Client: The site on this MmcQ/YjbR family DNA-binding protein mixes aromatic rings and methionines with lysines and polar loops. A binder has to cover the greasy parts without leaving the charges beside them unpaired. How does an 80-residue minibinder manage that?

The target is: MNEKQLIKLIEVETDAYLSYPFNKPGVNSTIKWSVLKHQKNDKILAMVYVKDEELLMNVKLLPEHSESLRMLKGVEPGYHMNKKYWSTIAINNTELTLTELKNIIKESYELTR

The starting binder is: MPTFEEKVREVFEEVREELERAGASPEFLRILAELAEAFIRGDEEAIAYAGIRASAIDPALLKRMFELLLEKYPDYFARR

The two are predicted to dock like this:
Amino acid sequence: MNEKQLIKLIEVETDAYLSYPFNKPGVNSTIKWSVLKHQKNDKILAMVYVKDEELLMNVKLLPEHSESLRMLKGVEPGYHMNKKYWSTIAINNTELTLTELKNIIKESYELTR
Amino acid sequence: MPTFEEKVREVFEEVREELERAGASPEFLRILAELAEAFIRGDEEAIAYAGIRASAIDPALLKRMFELLLEKYPDYFARR
């Protein structure tokens, strides 16, 4: 799965809009931060980016679920996020199935609503 | 017993002092203060924005900052 496909998946599953709040003039980041937000409250439900040639997604999960997912290959504490709730998933280097990824995206959507 | 807010401010001040001694720039230290406030109010976008900006200045120092936070407030920062 590539970045464009992942962003589309999130938009279809959650009706989120895509934004780039962290790639403004004056922010000297080399990463393009694709930020998926709720249309009604502008809260972040997912972040999509490429770091070290790896496609990554940050999502919010219930603390117990976030903790248990980190036992899986390709799942780490949420990069630049509150690590109690957020996990970072290496989309192309994890054992998570597409169905599980969709469920995880929908959990993040419900928790950020 | 300190409130969550009081504990976060105390921990961040201790970390600020250590990083200042380690040569953190004034800009990095200002971002650290923003991060403390963002954690207190639970502002996830502000947390991410502060972290991204700090990483652009000094990623090793940001890593050191989180190591210190974990050491000083493990109940909050260690819970994965």
């Amino acid at each position: 799965m590539n970045e464009k496909q992942l962003i589309k998946l999130i938009e279809v599953e959650t009706d989120a809009y895509l934004s780039y709040p962290f790639n403004k003039p004056g922010v000297n980041s080399t990463i393009k931060w694709s930020v998926l937000k709720h249309q009604k409250n502008d809260k972040i439900l997912a972040m999509v980016y490429v770091k070290d040639e790896e496609l990554l997604m940050n999502v919010k999960l219930l603390p117990e679920h976030s903790e248990s997912l980190r036992m899986l290959k390709g799942v780490e504490p949420g990069y630049h996020m509150n690590k109690k709730y957020w996990s970072t998933i290496a989309i192309n280097n994890t054992e998570l199935t597409l169905t599980e990824l969709k469920n995880i995206i929908k959990e993040s959507y419900e928790l950020t609503r | 017993m300190p409130t969550f807010e009081e504990k976060v401010r105390e921990v961040f001040e201790e970390v600020r002092e250590e990083l200042e001694r380690a040569g953190a720039s004034p800009e990095f230290l200002r971002i650290l203060a923003e991060l403390a406030e963002a954690f207190i109010r639970g502002d996830e976008e502000a947390i991410a924005y502060a972290g991204i900006r700090a990483s652009a200045i000094d990623p090793a120092l940001l890593k050191r900052m989180f190591e210190l936070l974990l050491e000083k407030y493990p109940d909050y920062f260690a819970r994965r």

Consultant: We can compare each binder mutant with the current lead, initially that starting sequence. All the structures and effects here are predictions from models, with no experimental test behind them.

Client: Rank I52L against the current lead: which binds more strongly?

Consultant: The lead, by a wide predicted margin. Binder Ile52, on helix 3, nestles against the target's Phe22, Trp33 and His80, whereas the leucine mutant has no reliable placement. The two side chains are the same size but branch differently, which suggests that shape matters among these rings.

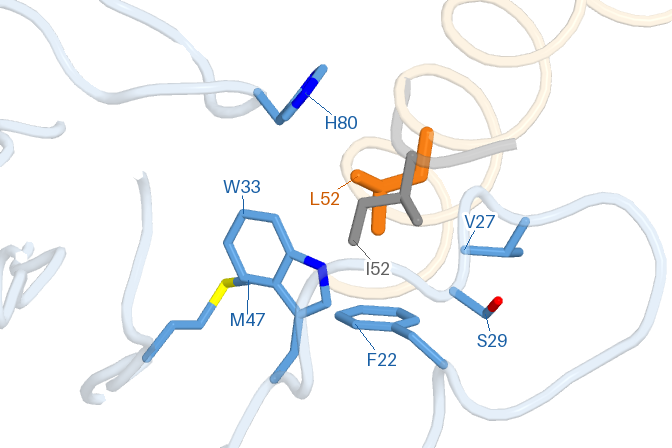
Binder mutation I52L, old side chain gray and new one orange, with target residues including Phe22, Trp33 and His80 in blue. These views use one predicted model apiece and draw its polar contacts as dashes; the text follows the consensus of the predictions, so the two can differ.

Client: What is your verdict on E45S+I47V: a help, a hindrance or neither?

Consultant: A major hindrance to predicted binding. On helix 3, Glu45 forms a salt bridge with target Lys37 and lies against target Phe22 and Ile44, while Ile47 meets target Met81. The mutant has no convincing bound structure. Serine removes a charge and valine trims a hydrophobic side chain; either could be responsible.

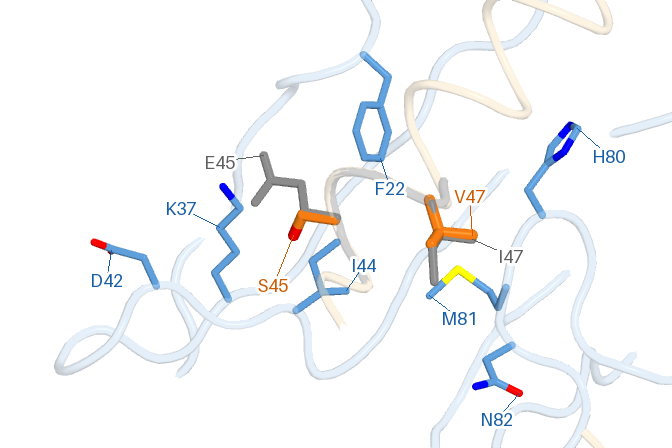
E45S+I47V overlaid on the lead's pose, near target Phe22, Lys37, Ile44 and Met81.

Client: Y49F would impair recognition of the target. True?

Consultant: True, recognition is predicted to suffer badly. Binder Tyr49, on helix 3, rests on the target's loop residues Phe22 and Val27. Phenylalanine lacks only the hydroxyl, yet the mutant cannot be placed with confidence. No hydrogen bond from that hydroxyl to the target is evident, so the contacts don't explain the loss.

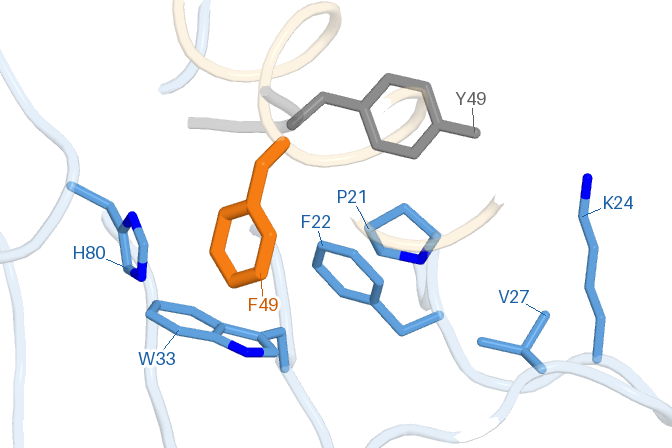
Y49F beside target Pro21, Phe22, Lys24 and Val27.

Client: Which binds more strongly, Y49F+A56F or the current lead?

Consultant: The lead is expected to be far stronger. Binder Ala56, further along helix 3, touches target Asn28, and the double mutant's position is uncertain. Y49F already fares very poorly alone, so we learn only that a large ring at 56 doesn't rescue it.

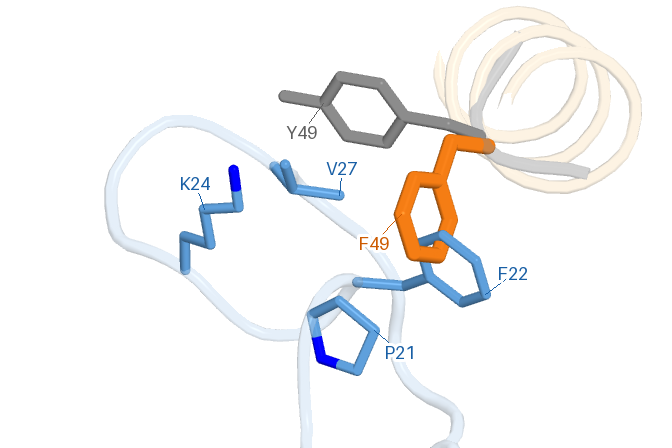
Y49F from the double mutant, overlaid on the lead's pose near target Phe22 and Val27.

Client: Is E45Y+R79K a help, a hindrance or neither?

Consultant: A hindrance, in the predictions, with no dependable pose. Tyrosine cannot reproduce Glu45's salt bridge to target Lys37. Binder Arg79, in a loop, only grazes target Arg70, Lys83 and Lys84, and lysine keeps its charge. That makes position 45 the likelier cause, though the pair doesn't isolate it.

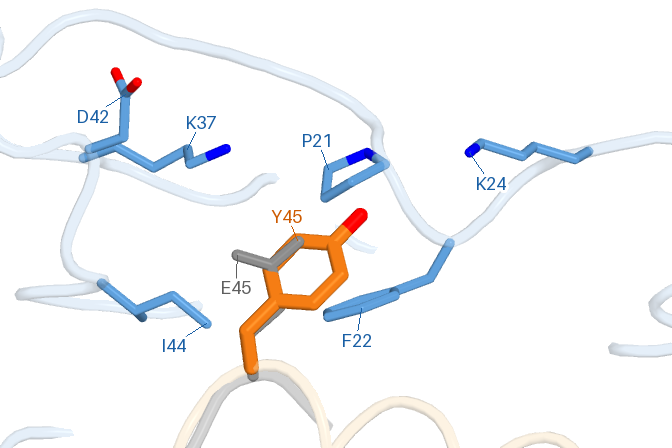
E45Y with target Phe22, Lys37, Asp42 and Ile44.

Client: Suppose I say E45V+A56L impairs recognition. Is that true?

Consultant: True, and the modelled loss is large. No clear binding arrangement emerges. Valine cannot pair with target Lys37 and is less comfortable in a helix than glutamate, while leucine adds bulk where Ala56 meets target Asn28. Their effects can't be separated.

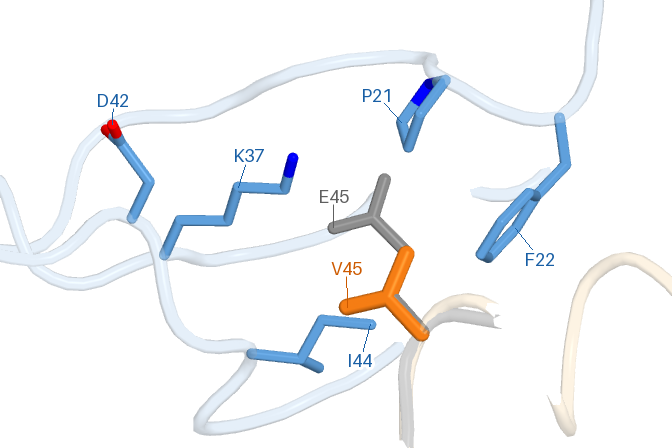
E45V superimposed on the lead's pose, beside target Phe22, Lys37 and Ile44.

Client: How does A56H rank against the current lead?

Consultant: They look equivalent in predicted binding. Histidine keeps alanine's contact with target Asn28 and adds a hydrogen bond to its backbone, but binder Arg53 loses its contact with target Val27. The gain and loss may cancel, and the lead keeps Ala56.

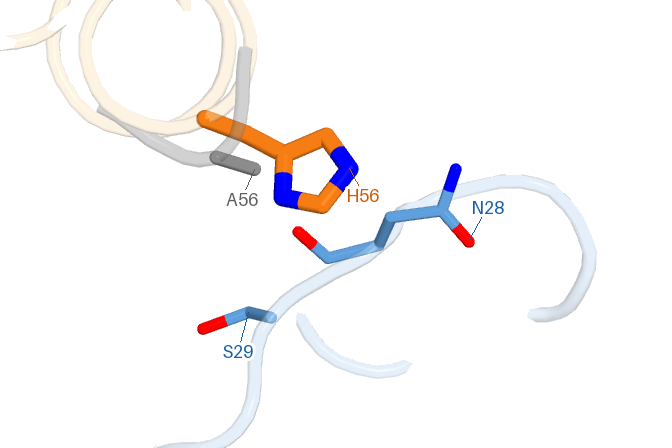
A56H next to target Asn28 and Ser29.

Client: What is your verdict on I52Y?

Consultant: A severe hindrance, as computed. Isoleucine's fit against target Phe22, Trp33 and His80 gives way to an unresolved pose. Aromatic neighbours don't guarantee room for another ring, and tyrosine is probably the wrong size and shape here.

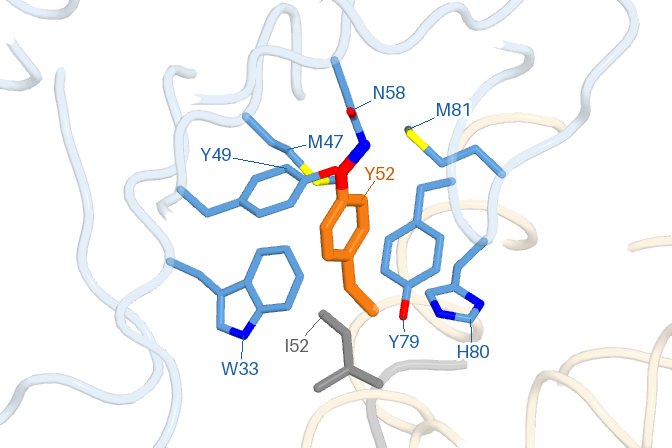
I52Y among target Trp33, Met47, Tyr79 and His80.

Client: S55D would impair recognition. True?

Consultant: True, the prediction is much worse. Binder Ser55, on helix 3, only brushes target Tyr79 and His80, and with aspartate the binder finds no trustworthy position. Such light contact explains little, though a charge partly shielded from water and lacking a partner could be costly.

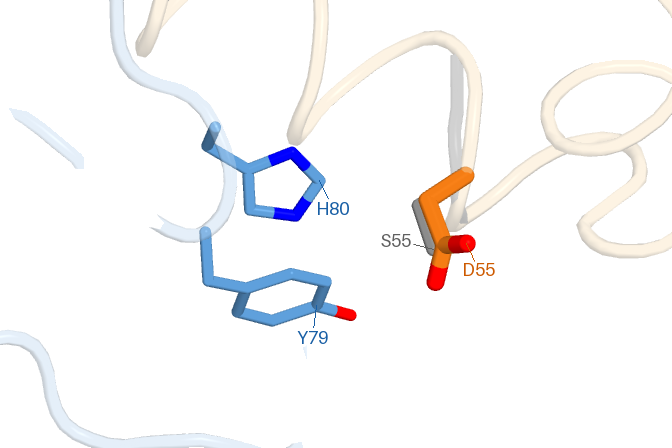
S55D laid onto the lead's pose, by target Tyr79 and His80.

Client: Between I52V+S55L and the current lead, which is stronger?

Consultant: The lead is predicted to bind far more strongly, and the mutant's placement is doubtful. Valine keeps isoleucine's branching but offers one carbon less to target Phe22, Trp33 and His80. Leucine at 55 may crowd target Tyr79 and His80. Either or both could matter.

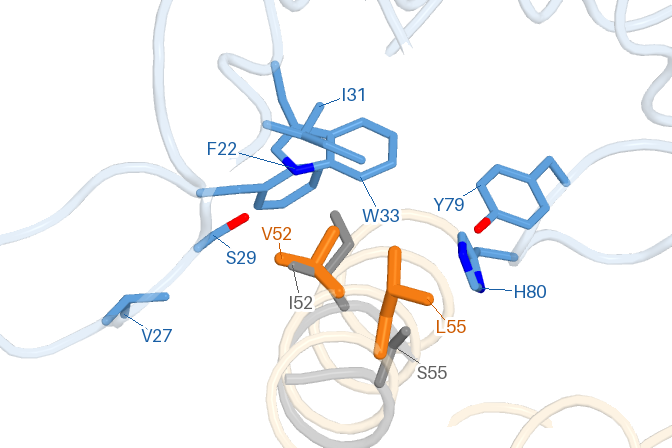
I52V+S55L with target Phe22, Trp33, Tyr79 and His80.

Client: Does I52L+S55A help, hinder or do neither?

Consultant: It greatly hinders modelled binding, leaving no credible pose. I52L alone is enough for a loss of this kind, presumably by spoiling the fit to the target's rings. Removing Ser55's hydroxyl near target Tyr79 and His80 doesn't make up for it.

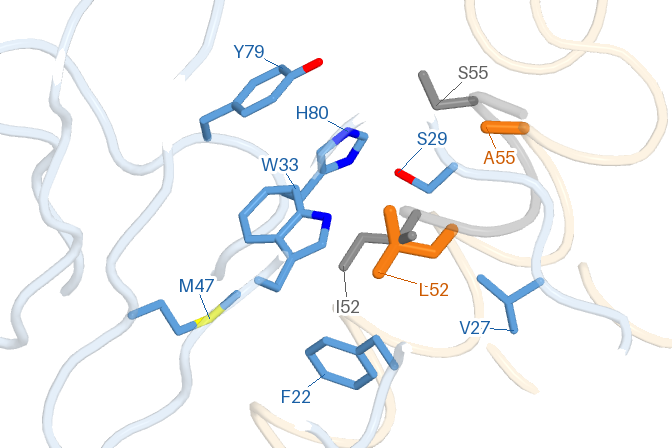
I52L+S55A near target Phe22, Trp33, Tyr79 and His80.

Client: E44D+F77L would impair recognition. True?

Consultant: Not true; predicted recognition improves greatly, and this mutant becomes the current lead. On helix 3, Asp44 keeps glutamate's salt bridge to target Lys60 and its hydrogen bond and packing with target Trp86, though it no longer packs against Lys60. In a binder loop, Phe77 has no lasting target contact, while Leu77 just reaches target Lys83.

The shorter acid may hold the same partners with less flexibility to give up. Still, the contacts change little for so large a gain, and neither mutation can take sole credit.

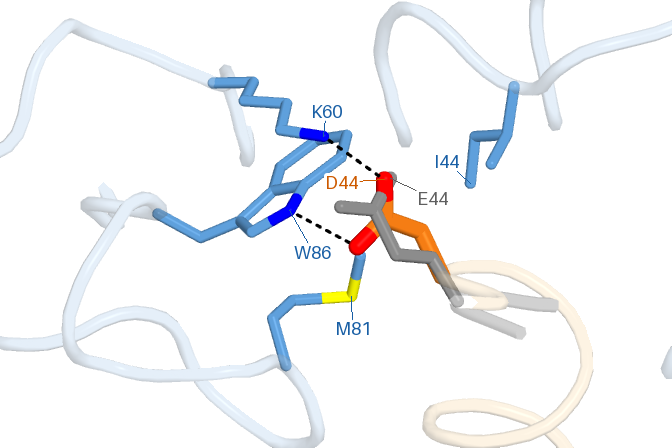
E44D with target Ile44, Lys60, Met81 and Trp86.

Client: Rank I52F+L62S against this new lead.

Consultant: The lead is computed to bind much more strongly. Phe52 keeps the contacts with target Phe22, Trp33 and His80 and adds Met47, while Ser62, on helix 4, loses leucine's faint touch on target His80. The binder shifts, bringing its Phe66 onto target His80 and its Leu70 onto target Lys83. The larger ring may push it into a poorer arrangement despite the added contacts, though L62S could contribute.

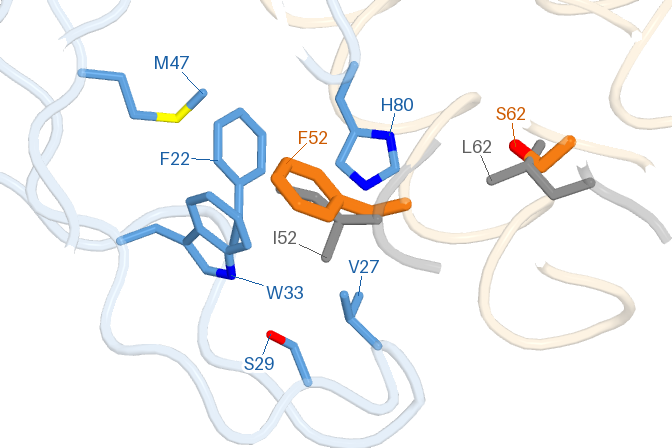
I52F+L62S with target Phe22, Trp33, Met47 and His80.

Client: Could you give me your verdict on R79P?

Consultant: Neither help nor hindrance is predicted. In the current lead, Arg79 lies against target Glu67 and forms a salt bridge with it; proline leans on target Lys84 instead. That bridge, near the binder's tail, seems dispensable, perhaps because water competes for both charges. Arg79 stays.

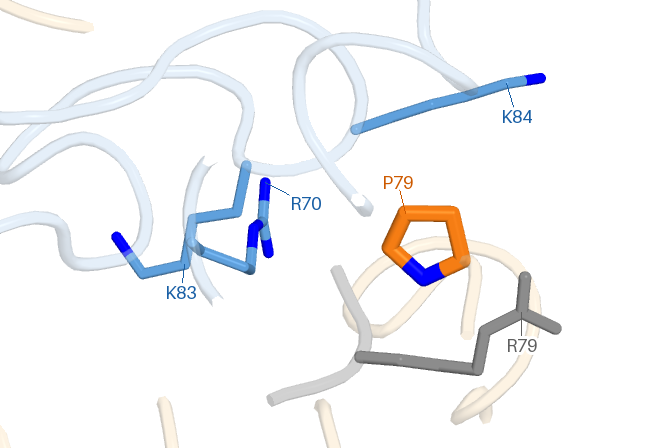
R79P, with the lead overlaid on the mutant's pose, near target Arg70, Lys83 and Lys84.

Client: Is it true that A48Y would impair recognition?

Consultant: Yes, the expected damage is heavy. Binder Ala48, on helix 3, sets its methyl group against target Phe22, and the tyrosine mutant has no settled position. The helix probably runs too close to the target here to admit a ring.

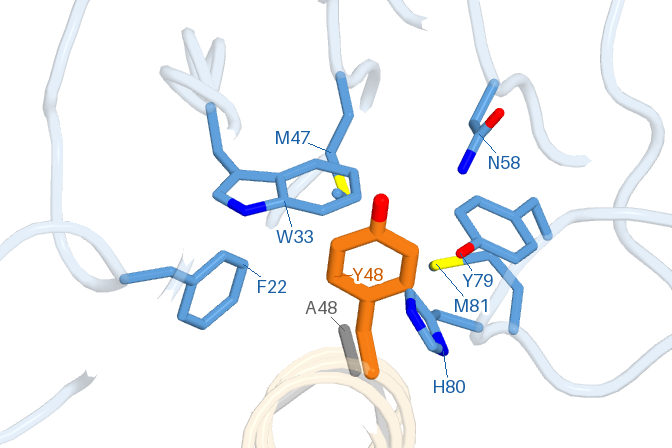
A48Y superimposed on the lead's pose, among target Phe22, Trp33, Met47 and Met81.

Client: Which binds more strongly, L62E or the current lead?

Consultant: Neither; the predictions are about level. Where Leu62 skims target His80, glutamate forms a hydrogen bond to it, and binder Tyr76 gains contact with target Asn82. The cost of drawing a carboxylate out of water may offset these gains. Leu62 is retained.

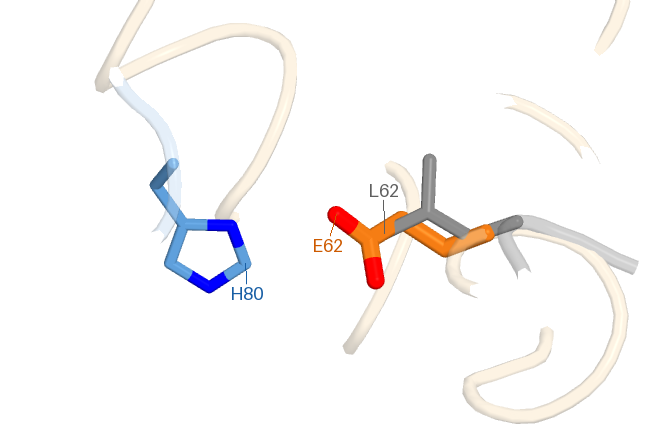
L62E beside target His80.

Client: Is D44A+E45F a help, a hindrance or neither?

Consultant: A large predicted hindrance, with no reliable complex. Alanine cannot supply Asp44's salt bridge to target Lys60 or its hydrogen bond to target Trp86. Phenylalanine might still cover target Phe22, but cannot replace Glu45's pairing with target Lys37. Losing both acids is a plausible cause, with each one's share unknown.

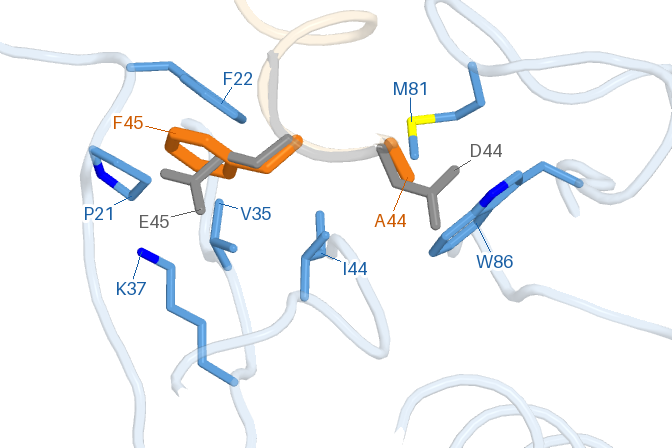
D44A+E45F laid onto the lead's pose, near target Phe22, Lys37 and Trp86.

Client: G51S would impair recognition. True?

Consultant: Not true; recognition is predicted to improve, and the mutation is carried forward. Gly51, on helix 3, hardly reaches target His80, whereas serine sits against it and forms a hydrogen bond. Binder Tyr76 also gains a hydrogen bond to target Asn82. Serine likely fills a small gap with a suitable polar group, and replacing glycine may steady the helix.

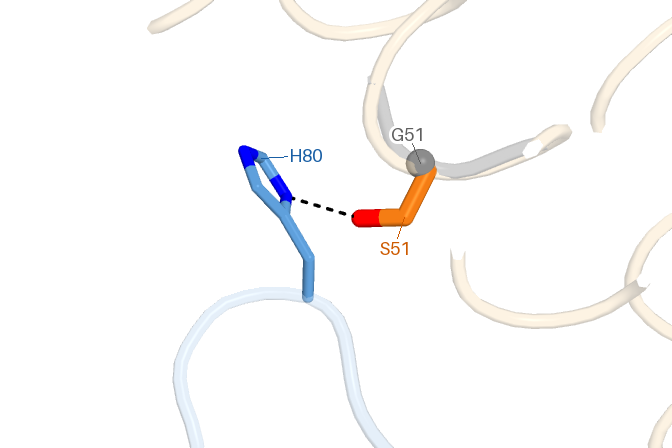
G51S next to target His80.

Client: Which design comes out best overall?

Consultant: The one carrying E44D+G51S+F77L. Its predicted binding is far better than the start's, and its interface is modelled with confidence.

Its sequence is: MPTFEEKVREVFEEVREELERAGASPEFLRILAELAEAFIRGDDEAIAYASIRASAIDPALLKRMFELLLEKYPDYLARR

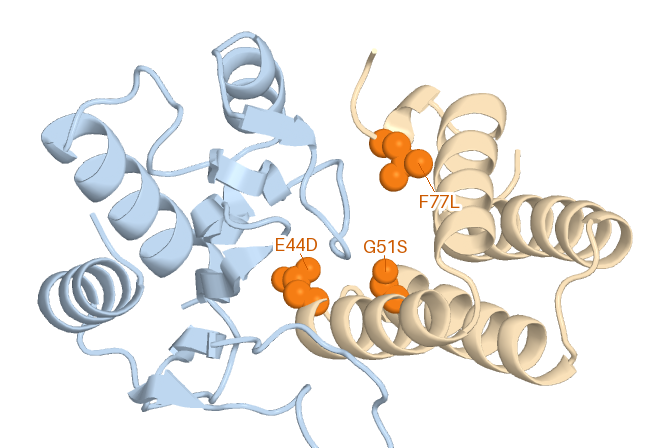
The whole final complex, target pale blue and binder pale orange, with the side chains changed by E44D+G51S+F77L as orange spheres.

Client: So what does this target want from a binder?

Consultant: The predictions favor an interface carried by helix 3. It offers two acids: Asp44 for target Lys60 and Trp86, and Glu45 for target Lys37. The evidence for both comes from paired mutations, as does that for Leu77. Beside them it needs a closely fitted hydrophobic face, with Ile47 on target Met81, a small Ala48 and Tyr49 on target Phe22, and Ile52 against target Phe22, Trp33 and His80. At 51, a small polar serine suits target His80.

The predictions argue against reshaping Ile52, putting a large ring at 48, removing the hydroxyl of binder Tyr49, placing aspartate at 55, and probably giving up either acid. Binder positions 56, 62 and 79 tolerate histidine, glutamate and proline respectively, but without benefit, so an extra contact does not by itself promise stronger predicted binding.